Mutating a minibinder against the N-acetyltransferase YvbK

The target is YvbK, an N-acetyltransferase from Mucispirillum, and the sequence used here may cover just one domain of it.

Target sequence: MLIIKQYPHEMEIPYHLLLDADPSKKLVDKYLSCGILFGAFYNAELAGECLLIFHKNTAEIINLAVLEKYQNKSIGKSLISMAENQALLCGYKCIEIGTTEHLVKYYEKLGYKYNKTIKDFFVKNYEFPVIDNGIILKNMIRLMKNL

The starting minibinder, 83 residues long: MFLKNATLEEIIEKIKEAKINEVLQATYEDLYVDVFKESPNGFFVIGSKIPIGAPDAEAYAKLVDSFEEVKEIIKEFLEEVRK

The site combines the target's N-terminal segment, M1 to Q6, with a helical face running from K77 to L89 and the C-terminal residues K145 to L147. The binder meets it mainly with a β-sheet, joined by part of its second helix. All structures here are modeled, so read every effect on binding as a prediction rather than a measurement. Each step mutates the best design so far, the incumbent, and is judged against it. Mutations are always in the binder, and target residues are labeled as such.

Predicted affinity following E38→D turns out far lower. On the binder's third strand, E38 hydrogen-bonds to target S81 while lying near the like charge of target E84. Aspartate keeps the charge but is a methylene shorter, so it may lose the bond and retain the repulsion. The variant has no reliable docked structure in which to check this.

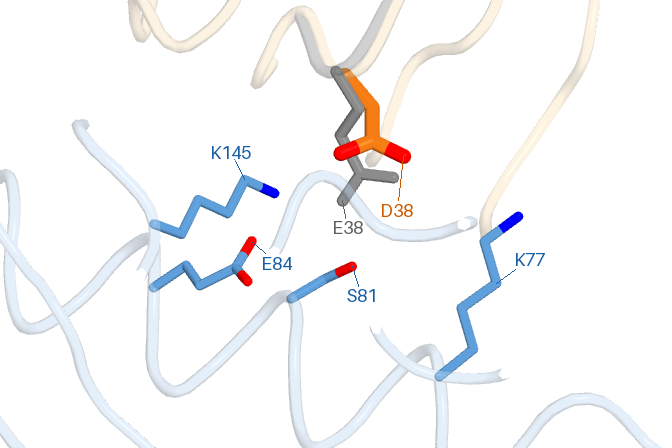
Position 38 for E38→D, overlaid on the incumbent's pose near target K77, S81, E84 and K145, with the old side chain gray, the new one orange and target residues blue. Throughout, dashed lines are the polar contacts of just the one model drawn; the text counts only contacts that most of the models share.

The pair A59→Q and F77→A yields what is predicted to be a much worse binder. A59, on the fifth strand, makes a backbone hydrogen bond with target I4, and F77, on the second helix, rests against target M1. The variant cannot be placed with confidence. Crowding at the strand or loss of the aromatic ring could be responsible, and this step cannot separate them.

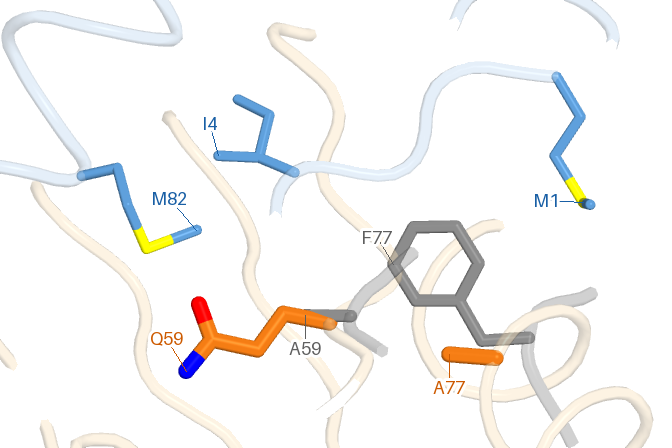
A59→Q and F77→A, with target M1, I4 and M82.

Variant E80→Q is predicted to be affinity-enhancing, and it becomes the incumbent. This second-helix position touches target M1 both before and after, so the contacts do not explain the gain. Possibly a neutral amide sits more comfortably than a carboxylate beside a hydrophobic methionine.

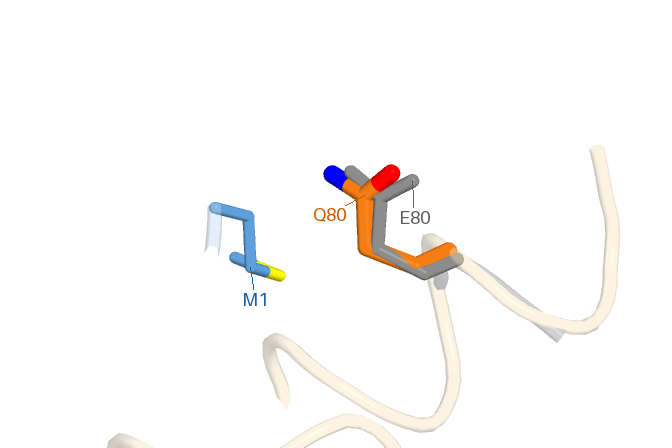
E80→Q beside target M1.

The computed consequence of A59→P is greatly weakened binding. The backbone bond from A59 to target I4 helps pair the binder's fifth strand with the target's N-terminal strand. Proline has no amide hydrogen to donate and fits poorly within a β-strand, which probably explains why no convincing complex emerges.

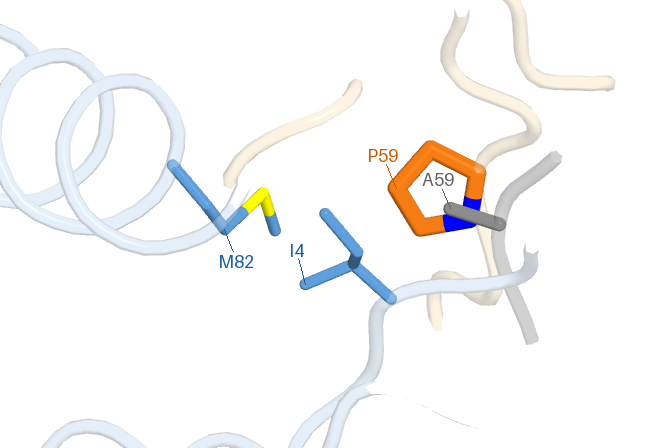
A59→P, with target I4 and M82.

For binding to the target, L63→I is predicted to be detrimental. L63, on the fifth strand, lies against target K77 and S78, whereas isoleucine keeps only K77. The two side chains are the same size, but isoleucine branches closer to the backbone and apparently covers this part of the helix less well.

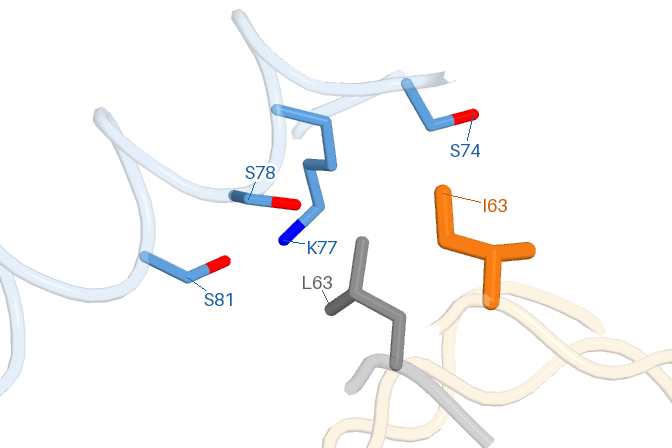
L63→I, with target S74, K77, S78 and S81.

The modeled interaction between the target and the F44→K variant suffers badly. From the fourth strand, F44 spreads its ring over target S78, S81 and M82, in the middle of the interface. Lysine offers a flexible, charged chain in place of that flat nonpolar surface, and would likely be costly to bury. The variant finds no dependable binding position.

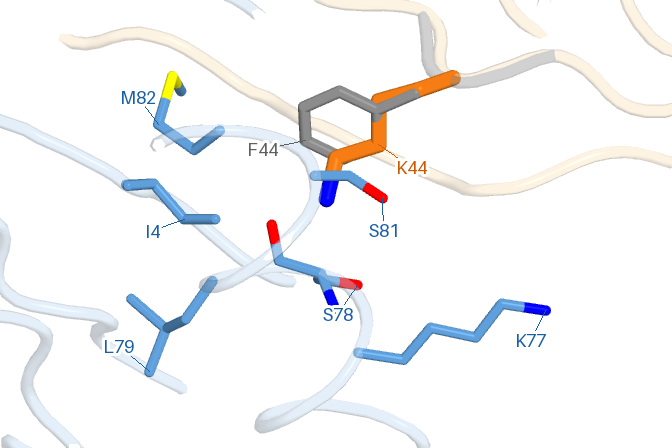
F44→K, overlaid on the incumbent's pose with target I4, K77, S78, L79, S81 and M82.

Affinity following D34→Y with E38→V turns out far lower in the prediction. Both positions are on the third strand, where the incumbent's D34 only grazes target N85 and L89, and E38 bonds to target S81. Valine cannot make that side-chain bond, and tyrosine adds considerable bulk. With both mutations present and the docking uncertain, neither can be singled out.

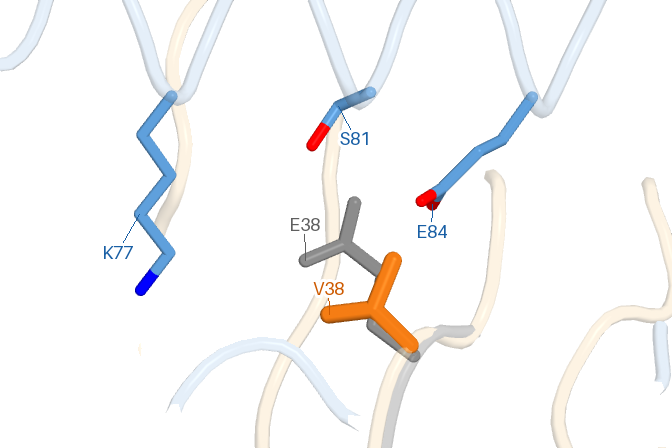
E38→V, overlaid on the incumbent's pose with target K77, S81 and E84.

P55→L gives a binder expected to be much worse. P55 sits in a loop and just brushes target Q6, while leucine contacts target I36 and Q86 in a shifted pose. Binder F44, P51 and A59 find new partners, but binder N21 loses its hydrogen bond to the backbone of target N146 and its contact with target L147, and binder F36 leaves target E84. Proline may hold the loop in a shape that suits the original arrangement. New contacts need not repay the ones they displace.

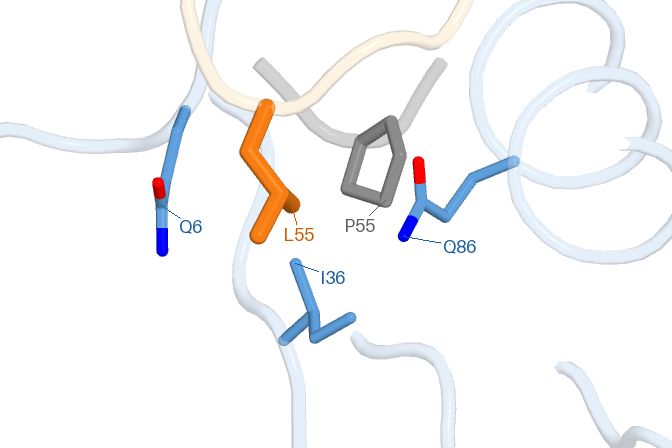
P55→L, with the incumbent overlaid on the variant's pose near target Q6, I36 and Q86.

The variant combining F36→L and F67→L is predicted to be affinity-enhancing, and both mutations join E80→Q in the incumbent. On the third strand, F36 presses against target E84, N85 and L88, while leucine only skims these and target S81. Position 67, on the second helix, has no consistent target contact in either form. A smaller residue at 36 might let the sheet settle better, or L67 might act within the binder's fold, but the credit belongs to the pair.

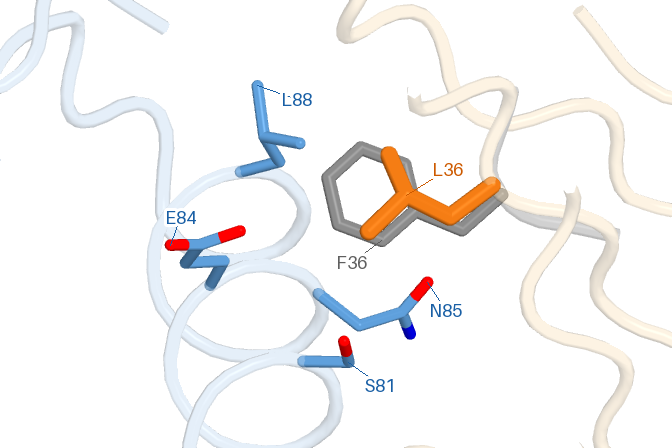
F36→L, with target S81, E84, N85 and L88.

The predicted consequence of Y60→F is sharply weakened binding. Both rings lie against target M1 and I3 from the fifth strand, so the contacts leave the loss unexplained. The only chemical difference is tyrosine's hydroxyl, which suggests that it matters, although no target partner for it is evident.

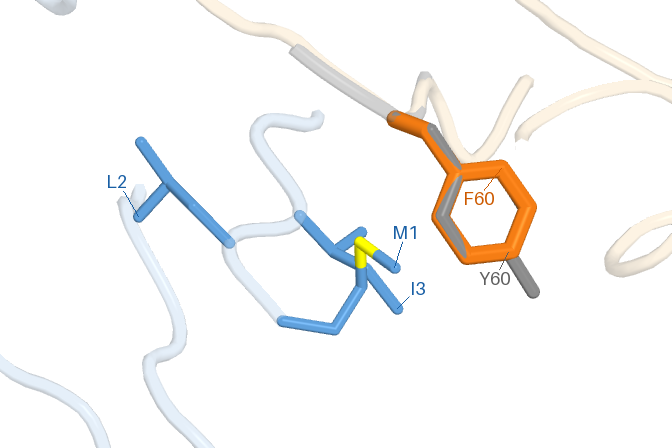
Y60→F, with target M1, L2 and I3.

For modeled binding, F44→L with I46→G is strongly detrimental. These fourth-strand neighbors together cover target S78, S81, M82 and N85. Afterward, L44 touches target S74 and K77 instead, and G46 has no lasting contact. In the shifted pose, binder N21 trades target N146 and L147 for the backbone of target K109, and binder V23 leaves target N85, which now bonds to binder Q25. Removing so much central bulk plausibly unseats the sheet, though each mutation's share is unknown.

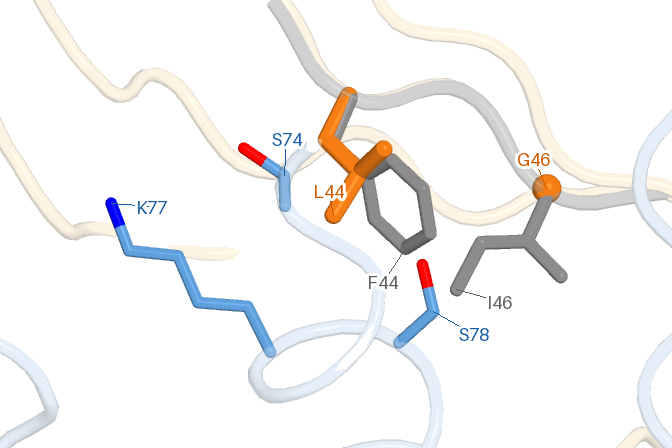
F44→L and I46→G, with the incumbent overlaid on the variant's pose near target S74, K77 and S78.

The interaction between the target and the F44→Y variant is predicted to suffer severely. Tyrosine preserves the ring that covers target S78, S81 and M82, yet no trustworthy pose results. Its hydroxyl may lack either room or a partner there. Taken with the lysine result, this points to a snug site that prefers a wholly nonpolar ring.

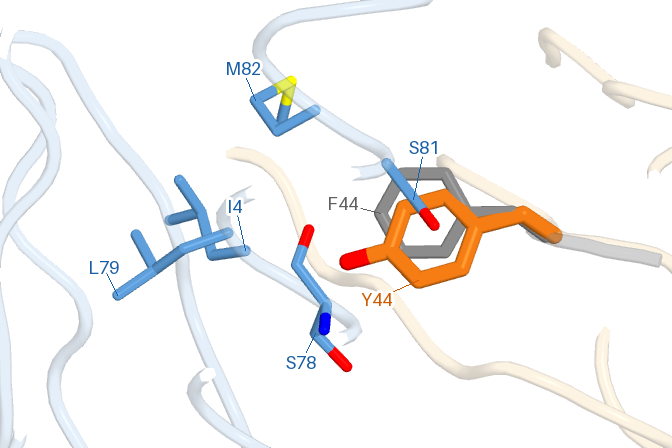
F44→Y, overlaid on the incumbent's pose with target I4, S78, L79, S81 and M82.

Computed affinity following I52→Q with G53→W turns out lower. Neither loop position keeps a regular contact with the target, before or after, so the interface offers no direct explanation. Glycine permits backbone angles that tryptophan disfavors, and the loop's shape may change, but the glutamine could also contribute.

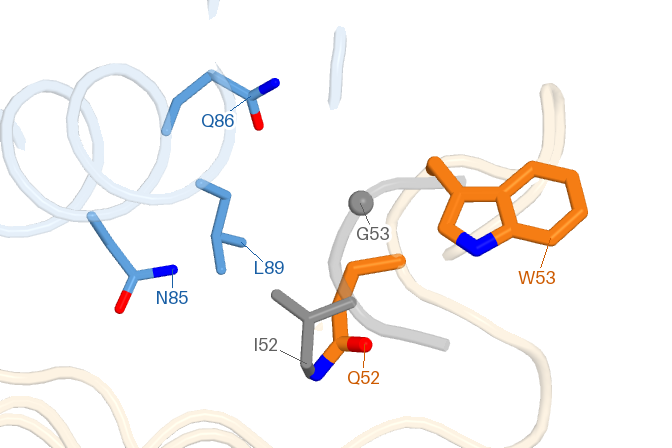
I52→Q and G53→W, with target N85, Q86 and L89.

L36→W makes for a much worse binder, according to the prediction. Leucine lightly touches target S81, E84, N85 and L88, and the larger tryptophan skims only the first two. Binder E38 gains target K77, but binder N21 loses target N146 and L147, and binder V23 loses target N85. The indole may wedge that side of the sheet away from the target.

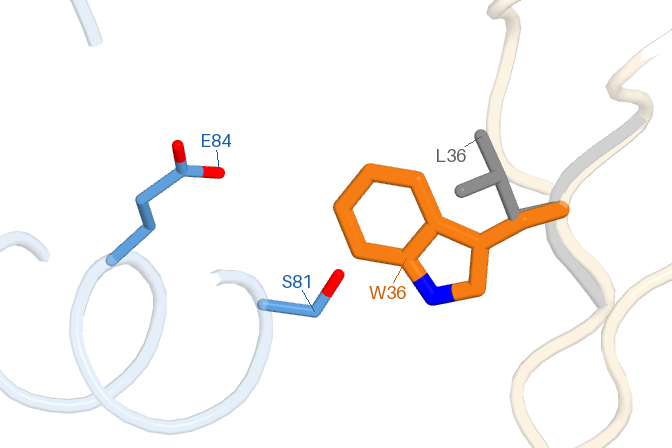
L36→W, with the incumbent overlaid on the variant's pose near target S81 and E84.

Variant E38→W is predicted to be strongly affinity-lowering. Tryptophan removes the negative charge near target E84, but it also gives up the hydrogen bond to target S81 and leans on target K77 instead. Escaping the repulsion seems insufficient when the replacement is bulky and misses the serine.

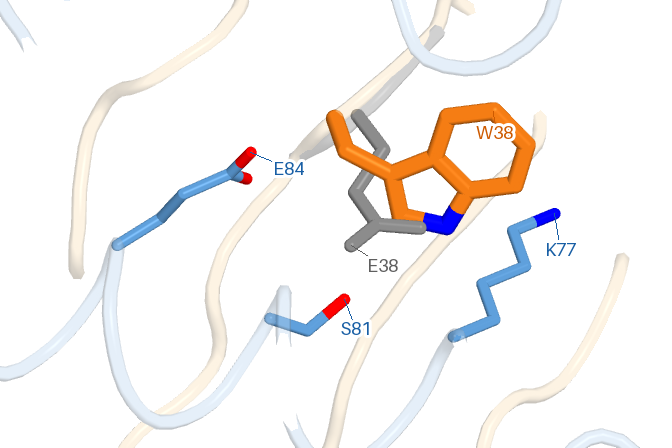
E38→W, with target K77, S81 and E84.

The expected consequence of F77→G is greatly weakened binding. Glycine cannot replace the ring's contact with target M1, and neighboring binder E76 loses that methionine too. Glycine also tends to destabilize helices, so both the packing and its support may be affected. Losing F77 could thus account for the earlier result with A59→Q and F77→A, without clearing the glutamine.

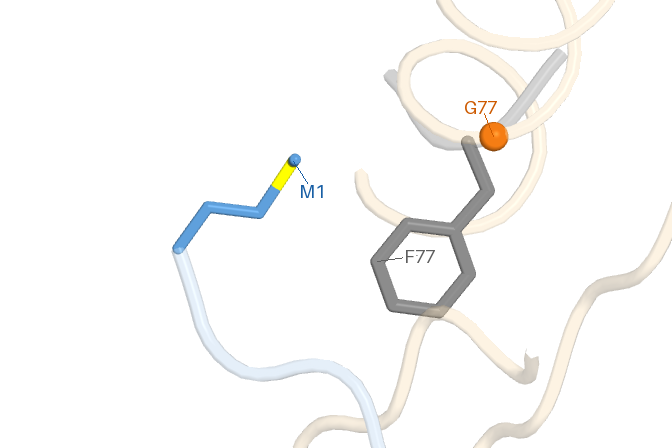
F77→G beside target M1.

For binding to the target, E38→Q is predicted to be beneficial, and it is carried into the incumbent. Glutamine keeps the hydrogen bond to target S81 without placing a like charge near target E84, although binder I46 loses touch with target N85. The single mutations at 38 now suggest a consistent picture: aspartate is too short, tryptophan misses the bond, and glutamine has the right reach with no repulsion.

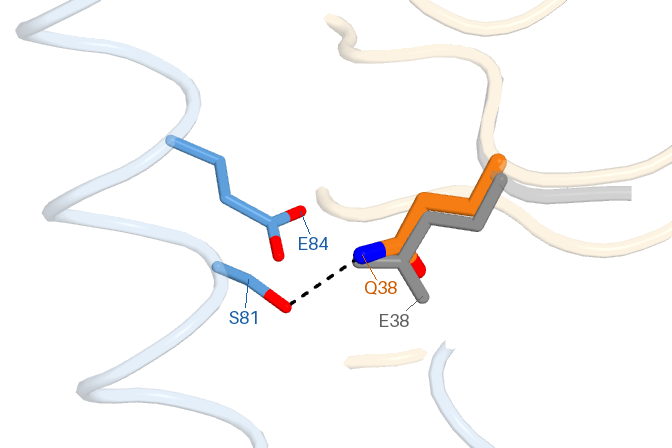
E38→Q, with target S81 and E84.

The modeled interaction between the target and the I46→N variant is essentially unaffected, and the incumbent keeps isoleucine. Either side chain contacts target M82 from the fourth strand. This position appears to tolerate a polar residue of similar size, in contrast to the demanding position 44 beside it.

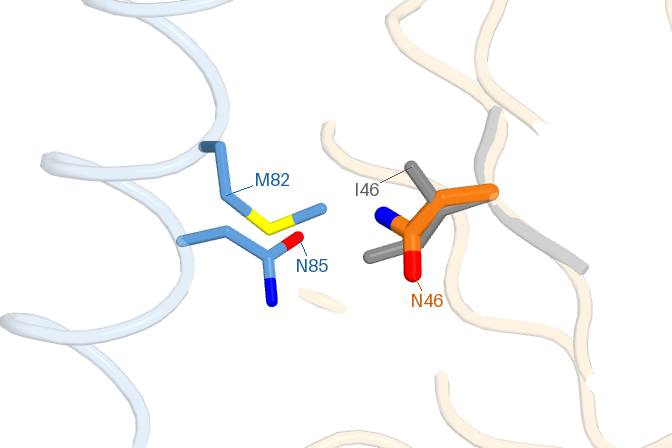
I46→N, with target M82 and N85.

Predicted affinity following Y60→E turns out far lower. Glutamate still touches target M1 and I3, but binder A61 loses its packing against target I4, and binder E76 and F77 both lose target M1. A charged, flexible chain seems to support this hydrophobic cluster poorly. Since phenylalanine also falls short, the position may need both the ring and the hydroxyl.

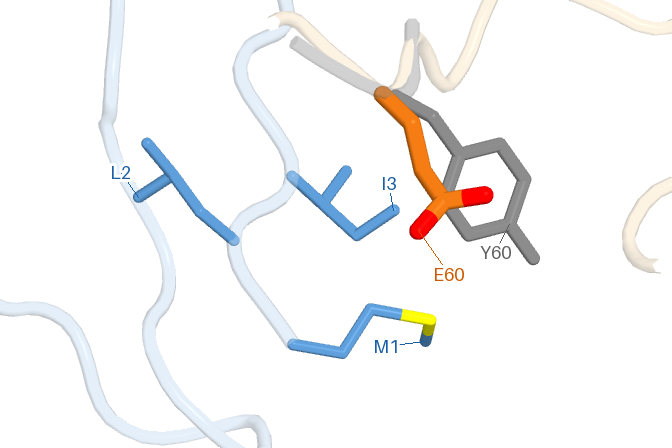
Y60→E, with target M1, L2 and I3.

The best design overall carries F36→L, E38→Q, F67→L and E80→Q. It is predicted to bind far better than the starting design, and its interface is modeled with confidence.

Final sequence: MFLKNATLEEIIEKIKEAKINEVLQATYEDLYVDVLKQSPNGFFVIGSKIPIGAPDAEAYAKLVDSLEEVKEIIKEFLEQVRK

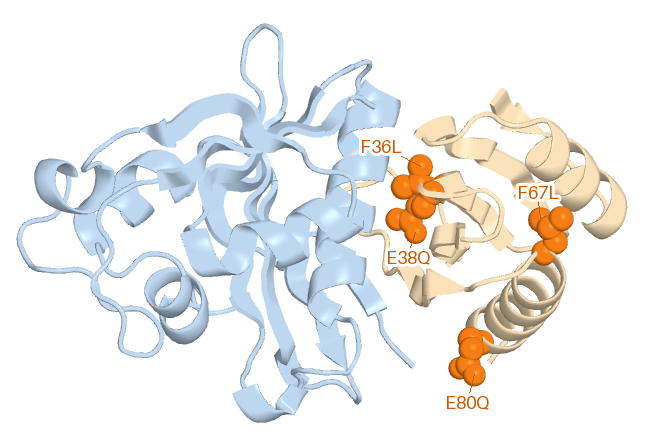
The whole final complex, with the target pale blue, the binder pale orange and the side chains that differ from the start as orange spheres.

At the target's N-terminus, the predictions favor a binder strand that pairs backbone to backbone, with binder A59 bonded to target I4 and binder A61 to target L2, and no proline at 59. Binder E58 adds a salt bridge to target K5, though it is not varied here. Around target M1, they favor tyrosine at binder position 60, phenylalanine at 77 and neutral glutamine at 80.

On the target helix, the predictions favor phenylalanine at binder position 44 over target S78, S81 and M82, leucine at 63 against target K77 and S78, and glutamine at 38, which reaches target S81 without repelling target E84. Position 46 accepts isoleucine or asparagine. Leucine suits 36, with the caveat that its gain comes together with L67. Binder D34 bonds to target N85, binder V23 and Q25 cover the helix's far end, and binder N21 holds target N146 and L147, contacts lost in several much poorer variants.

The predictions argue against charge or an added hydroxyl at 44, tryptophan at 36 or 38, a shortened acid at 38, and stripping the side chain from 77. They also favor leaving the loop around binder G53 and P55 as it is, even though it hardly meets the target.